Our target was a bacterial bacteriocin-protection protein of the YdeI/OmpD-associated family.

Here is its sequence: MSVKEIESFYPSNRQQWREWLQENHAKKQSIWLIHYKIKSSMPTISWSEAVDEALCFGWIDSKAKPIDEEKYMQFFSKRRAISTWSKVNKEKVQKLIDGGTMTKAGLESIEIAKQNGSWTILDEVEALIIPNDLEAV

And here is the starting nanobody, numbered straight along the chain: QVQLVESGGGLVQAGGSLRLSCVVSGSTSSSDETGWYRQAPGKQRELVAAIWDDGFTFYVDSVKGRFTISKDNAKKTVYLQMNSLKPEDTADYFCNLSNVARLGDQVWGQGTQVTVSS

Co-folded model of the target and the binder:
Amino acid sequence: MSVKEIESFYPSNRQQWREWLQENHAKKQSIWLIHYKIKSSMPTISWSEAVDEALCFGWIDSKAKPIDEEKYMQFFSKRRAISTWSKVNKEKVQKLIDGGTMTKAGLESIEIAKQNGSWTILDEVEALIIPNDLEAV
Amino acid sequence: QVQLVESGGGLVQAGGSLRLSCVVSGSTSSSDETGWYRQAPGKQRELVAAIWDDGFTFYVDSVKGRFTISKDNAKKTVYLQMNSLKPEDTADYFCNLSNVARLGDQVWGQGTQVTVSS
């Protein structure tokens, strides 16, 4: 019964997660990524590595759930086209871009956000600019 | 072995144009991405433009509308046409080949200097 079935993937290292994303980022919408906890003897990808690779492919994480004493899972999904981009997130992906690890998919997600205004929607707030005259109108 | 050789840099007046060339020799794969990066004195290297085999291109905002990346597969050459050059475009320009499927699998050229005088 599908109510209990959760699609998941266990990468033993960062390269395996990147290979999964390369194959699946366009044809799947989400995945639960299985991590073993540090005390486990099983090889595992770190949380930070998993997030970095997702950003390279235009994916994001959102939540985590325990599985048992040795494992937990982290939810990854495609970034929605209308997702806003904070200054912090822009700086993070800029480093990935300039380091040469971003893929076409990651760059496409940025271009979509620039075209629909989501890339810049927070710029005035983050620049701490308050236009006094706009409040009077 | 993959090697990248850049050419076409030089000194140019603001408002002028240059065309950079990157000749790619050796075996490449369909997962490879080609890009132009630049590094100004005292700054970190940044992506300028990238191109894929299907014709998708990406540009940093500061060069959109002024720079065009293109590819000649028969000559194994990637070009960067730089128009309306500004002094802030002054940098060493590097070609990069990156295998998207393999982390850290990148080749860099030696670079070509572009200097834009005011």

Every structure and every verdict on binding came from prediction, with no experiment behind it.

## Step 1: Q106N

We began in the binder's CDR3, where Q106 hydrogen-bonded to the backbone of the target's G99 and G100. Q106N kept the amide but shortened it by one carbon.

That replacement was expected to reduce affinity. N106 only grazed the two glycines, and the binder's S98 lost its hydrogen bond to target G100. The shorter side chain probably lacked the reach, and the starting design remained our baseline.

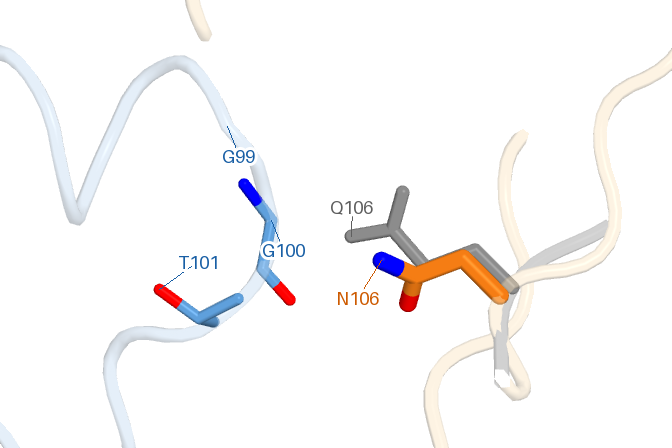
Q106N beside target G99, G100 and T101, with the old side chain gray, the new one orange and target residues blue. These views use one predicted model apiece and draw its polar contacts as dashes; the text follows the consensus of the predictions, so the two can differ.

## Step 2: V100M

The binder's V100 rested against target T103 and hydrogen-bonded to target R18 through its backbone. V100M made this hydrophobic side chain longer and unbranched.

The variant was superior by the score and became the baseline. M100 kept both contacts. Elsewhere, binder F56 reached target L107, while binder Q106 let go of target G100. Flexible methionine may have fitted the surface more comfortably, though the contacts gave no clear explanation.

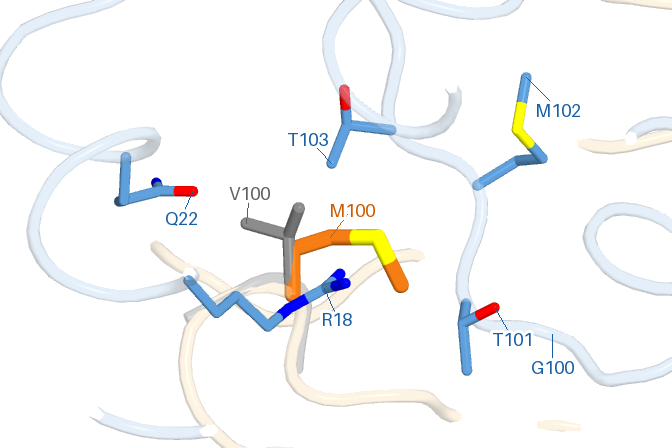
V100M among target R18, Q22 and G100 through T103.

## Step 3: F58R

Over in CDR2, the ring of F58 lay against the target's L107 and E111. F58R put a positive charge near that glutamate.

The result was expected to be a far weaker binder, and no reliable bound arrangement emerged. Whatever attraction E111 offered, it apparently could not make up for losing a ring against L107.

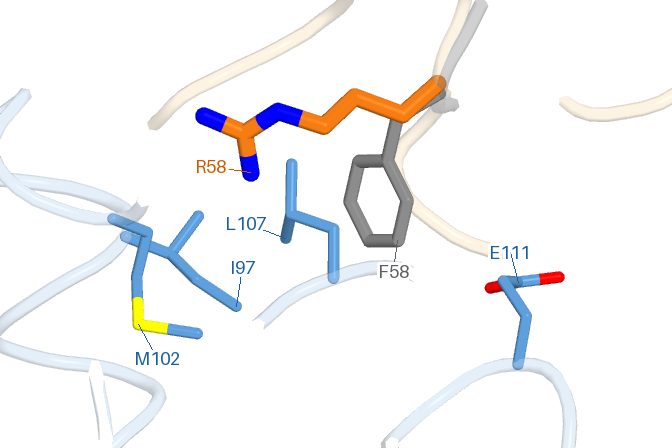
F58R laid onto the baseline pose, with target I97, M102, L107 and E111.

## Step 4: S31F

S31F placed a large aromatic group in CDR1, where the serine had made no lasting contact with the target.

Predicted affinity hardly moved, so the baseline stood. F31 found no steady partner either, presumably lying too far away. Meanwhile, binder F56 lost touch with target L107, and binder D61 came near the similarly charged target E111.

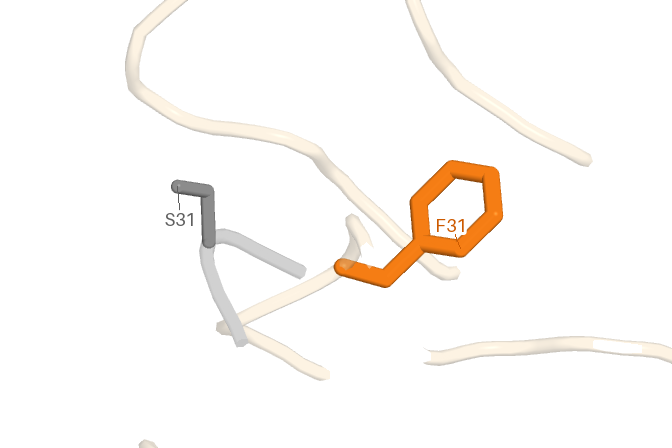
S31F, with the old binder laid onto the new pose and no target residue close enough to draw.

## Step 5: A101P

Back in CDR3, A101 used its backbone to hydrogen-bond with target Q15. A101P locked that backbone into a ring.

By the score, this design was inferior. P101 leaned on target Q22 and binder Q106 regained its bond to target G100, but position 101's bond to Q15 was gone. Proline has no backbone NH and restricts a loop's shape, and either could have been responsible.

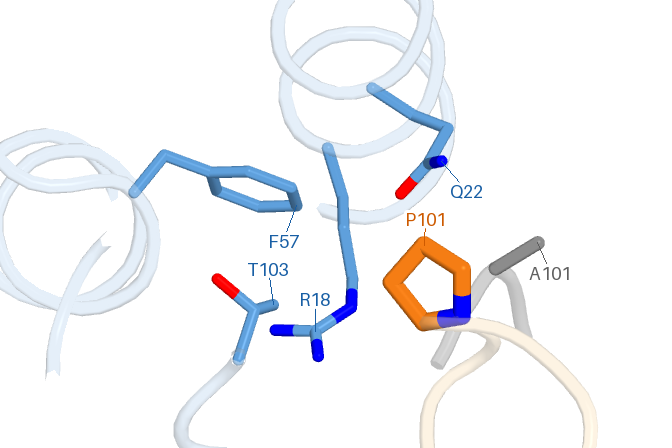
A101P with target R18, Q22, F57 and T103.

## Step 6: F58Y and M100F

Here two replacements came together. F58Y added a hydroxyl to the ring touching target L107 and E111, and M100F put a ring where methionine had met target T103 and R18.

The pair was expected to reduce affinity and was dropped. Y58 kept the same partners. F100 retained the backbone bond to R18 but lay against target Q22 instead of T103. That shift was a plausible cause, although the hydroxyl could also have contributed.

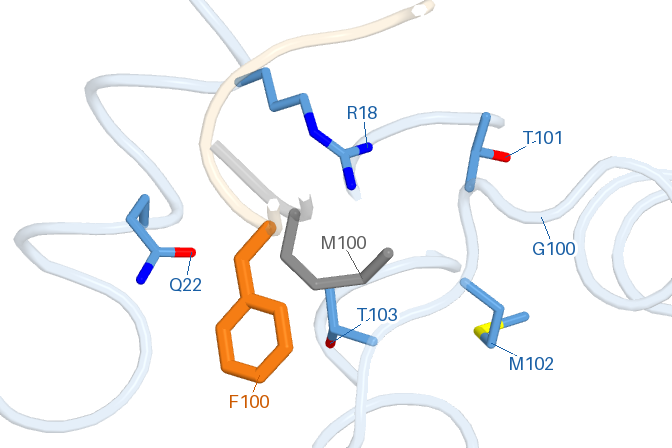
M100F near target R18, Q22 and G100 through T103.

## Step 7: F58L, R102N and Q106D

F58L exchanged the ring on target L107 and E111 for a smaller hydrophobic group. R102N removed a charge that only brushed target Q15, and Q106D put an acid where glutamine had bonded to the backbone of target G99.

This combination was far inferior by the score, and its placement was too uncertain to read. Leucine might have covered too little surface, and aspartate could not have donated glutamine's hydrogen bond, but the effects could not be separated.

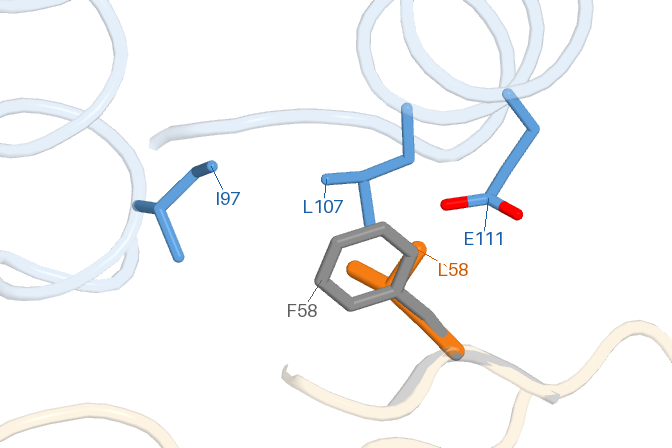
F58L overlaid on the baseline pose beside target I97, L107 and E111.

## Step 8: D32Y and L103I

The binder's D32 had no regular partner, whereas its L103 nestled among target R14, R18, E53 and T101, with a backbone bond to Q15. The replacements were D32Y and L103I.

The score was about level, and neither was kept. Y32 stayed out of steady contact, and I103 preserved everything except the contact with T101. Isoleucine seemed a fair stand-in against the carbon stems of those charged side chains.

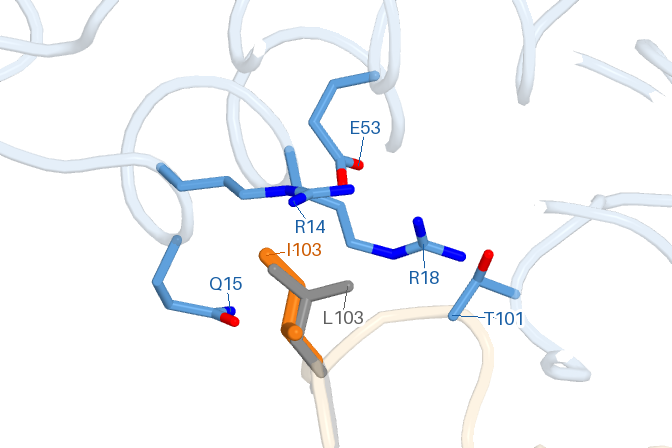
L103I among target R14, Q15, R18, E53 and T101.

## Step 9: F58K and S98H

F58K brought a flexible, positive side chain to the ring's site on target L107 and E111. S98H enlarged the CDR3 serine that bonded to the backbone of target G100.

Together they were expected to reduce affinity sharply, and the modelled complex was unreliable. Losing the ring may have been enough, as with arginine earlier, though histidine could also have crowded the target's loop.

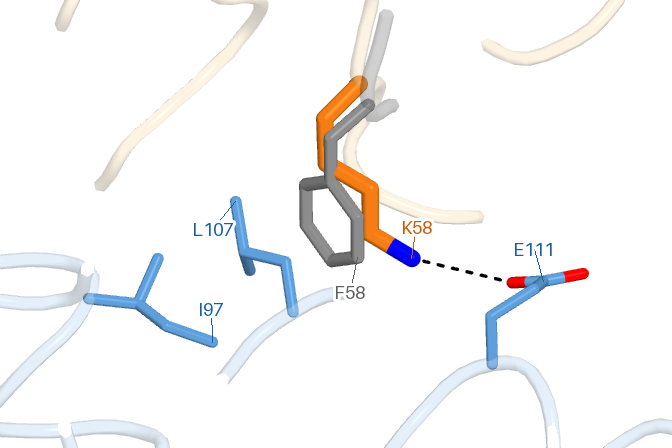
F58K with target I97, L107 and E111.

## Step 10: F58D and A101S

Next came the opposite charge, F58D, at the same site against target L107 and E111. With it, A101S added a hydroxyl to the residue whose backbone bonded to target Q15.

A much weaker binder was predicted, with no trustworthy contacts to inspect. Aspartate would probably have covered L107 poorly and repelled E111. The serine's share remained unknown.

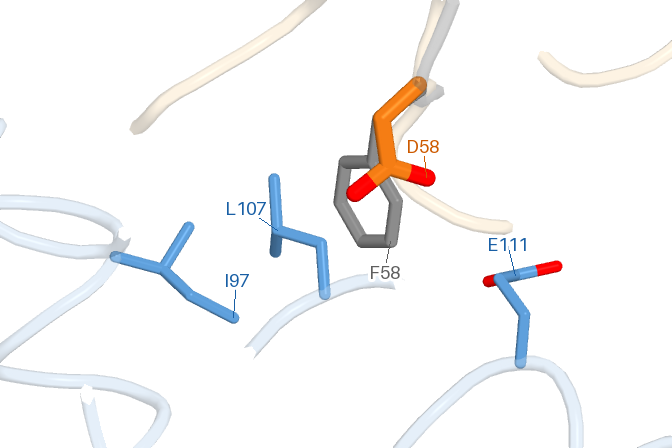
F58D placed on the baseline pose near target I97, L107 and E111.

## Step 11: S31F, R102S and L103D

S31F returned at a position without steady contacts, and R102S trimmed the arginine that skimmed target Q15. L103D introduced an acid where leucine had sat among target R14, R18, E53 and T101.

The design proved greatly inferior by the score and could not be placed with confidence. Since S31F alone had changed little, suspicion fell on the CDR3 replacements. Despite the nearby arginines, aspartate may have sacrificed needed hydrophobic bulk and been repelled by E53.

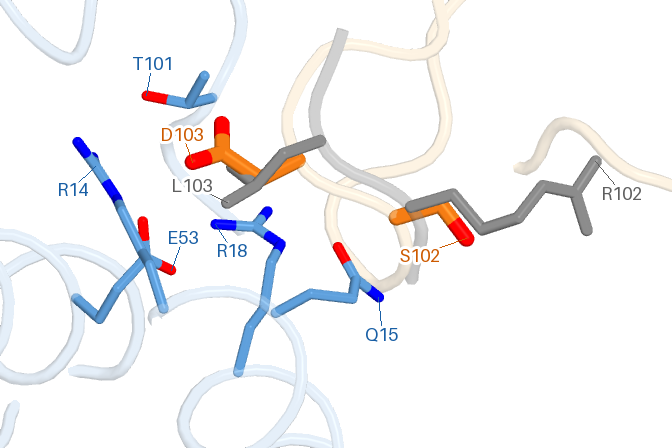
L103D and R102S laid onto the baseline pose, with target R14, Q15, R18, E53 and T101.

## Step 12: L103I

This time L103I came alone, moving the branch point of the side chain surrounded by target R14, R18, E53 and T101.

Affinity was expected to stay much the same, so leucine remained. Again I103 gave up T101 while holding the other contacts and the backbone bond to target Q15. The site appeared to accept either hydrophobic shape.

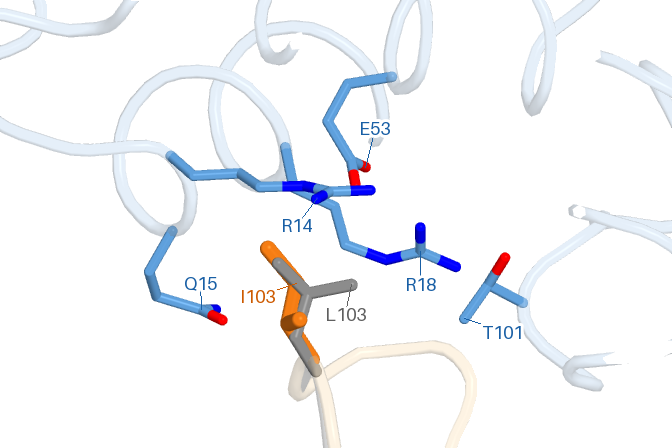
L103I beside target R14, Q15, R18, E53 and T101.

## Step 13: E33R and A101V

E33R reversed the charge of a CDR1 residue that had no stable contact. A101V enlarged the alanine whose backbone bonded to target Q15.

These replacements were expected to enhance affinity, and both entered the baseline. V101 reached target Q22, as proline had, but also kept the bond to Q15. R33 lightly brushed target I97 and G100, binder Y37 gained a hydrogen bond to the backbone of target D98, and binder F56 slipped off target L107. Extra packing with the backbone bond intact was an appealing explanation, but neither replacement was tested alone.

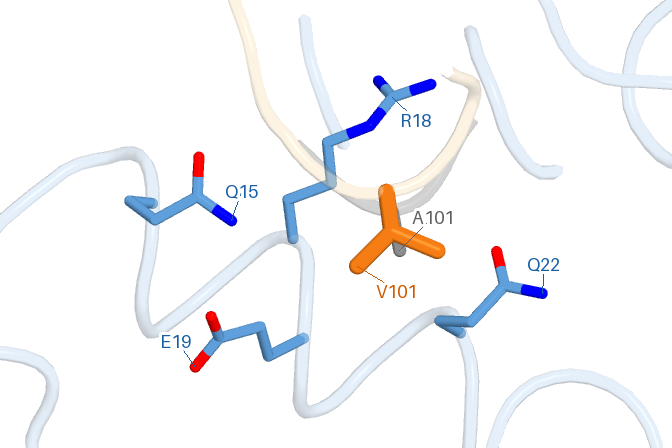
A101V with target Q15, R18, E19 and Q22.

## Step 14: D54H and M100I

The binder's D54 formed a salt bridge with target K104, while its M100 now showed just the backbone bond to target R18. D54H removed the negative charge, and M100I restored a branch near the backbone.

The variant was expected to be a far weaker binder. H54 still touched K104, but without the salt bridge, while I100 kept its bond. Binder W52 also lost K104, and binder L47 lost its backbone bond to target D98. The broken charge pair seemed the likeliest cause, though isoleucine could not be cleared.

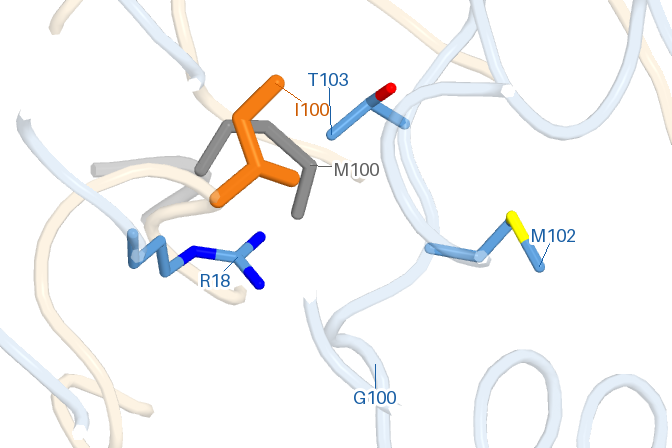
M100I near target R18, G100, M102 and T103.

## Step 15: R33Y and F56P

R33Y changed the arginine that skirted target I97 and G100. F56P put proline in CDR2, where a ring had rested on target K104 and E108.

By the score, the result was far inferior, and it yielded no dependable complex. Proline may have both removed packing and bent the loop carrying D54, but the tyrosine's part was unresolved.

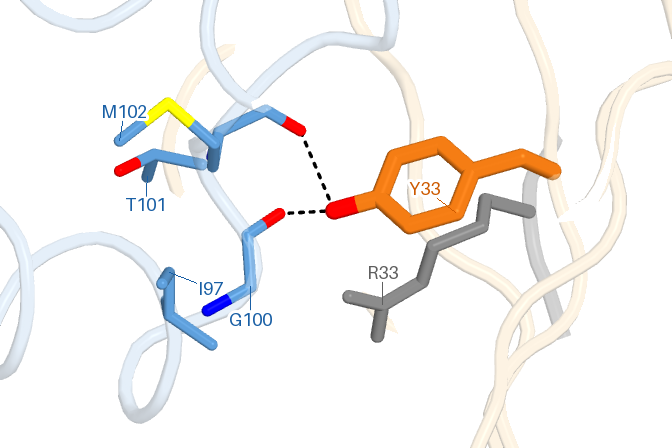
R33Y with target I97, G100, T101 and M102.

## Step 16: W52F, F58W and L103I

W52F shrank the ring lying on target K104 and L107, while F58W enlarged the one now touching target I97 and L107. L103I again altered the leucine among target R14, R18, E53 and T101.

This design was expected to be a stronger binder, and all three replacements were kept. F52 added target T103 to its partners, W58 held I97 and L107, and binder F56 regained L107, although binder K64 came near the like charge of target K114. I103 lay against target R14, Q15 and R18. Because L103I had earlier been neutral, the rearranged rings were the likelier source of the gain, though neither could be credited individually.

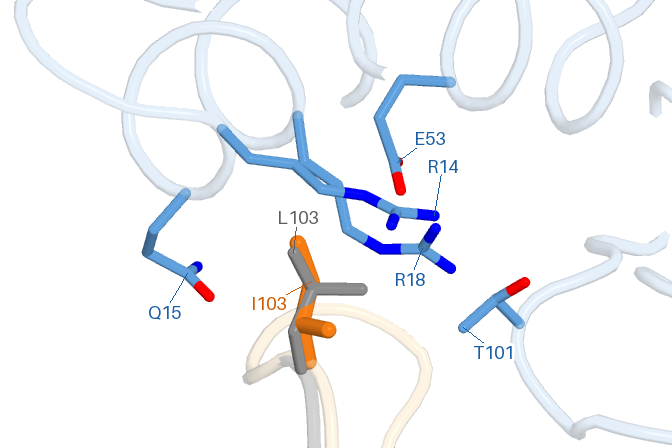
L103I amid target R14, Q15, R18, E53 and T101.

## What the predictions favored

The best design carried E33R, W52F, F58W, V100M, A101V and L103I. It was far superior to the start by the score, and its interface was predicted with confidence.

Here is its sequence: QVQLVESGGGLVQAGGSLRLSCVVSGSTSSSDRTGWYRQAPGKQRELVAAIFDDGFTWYVDSVKGRFTISKDNAKKTVYLQMNSLKPEDTADYFCNLSNMVRIGDQVWGQGTQVTVSS

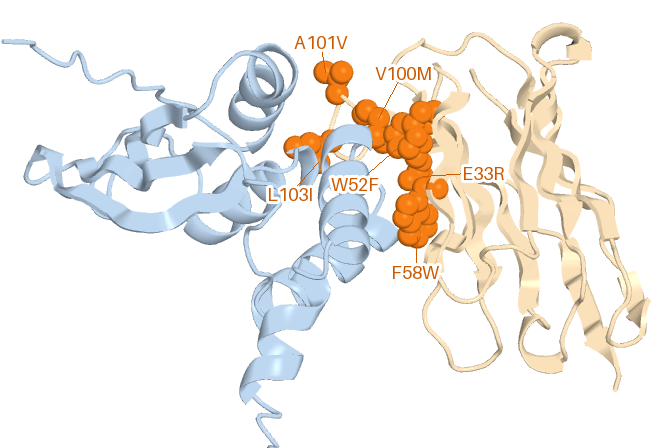
The whole final complex, with the target pale blue, the binder pale orange and side chains that differ from the start as orange spheres.

So what did this target want? The predictions favored aromatic side chains at binder positions 52, 56 and 58, gathered around target L107, with an acid at 54 to pair with target K104. Every design with a nonaromatic residue at 58 fared much worse, though only arginine was tested alone.

In CDR3, they favored methionine at 100, a small hydrophobic residue such as valine at 101, and leucine or isoleucine at 103, with backbone bonds to target R18 and Q15 intact. At 106, glutamine had the length to reach target G99. The framework, never varied, also carried contacts: Y37 and L47 met the target around I97 and D98, while D61 and K64 formed salt bridges with target K114 and E111, respectively.

The predictions argued against charge at binder position 58, proline at 101 and a shorter side chain at 106. Less certainly, because these came with other replacements, they also disfavored losing the acid at 54, proline at 56, phenylalanine or isoleucine at 100, histidine at 98 and an acid at 103.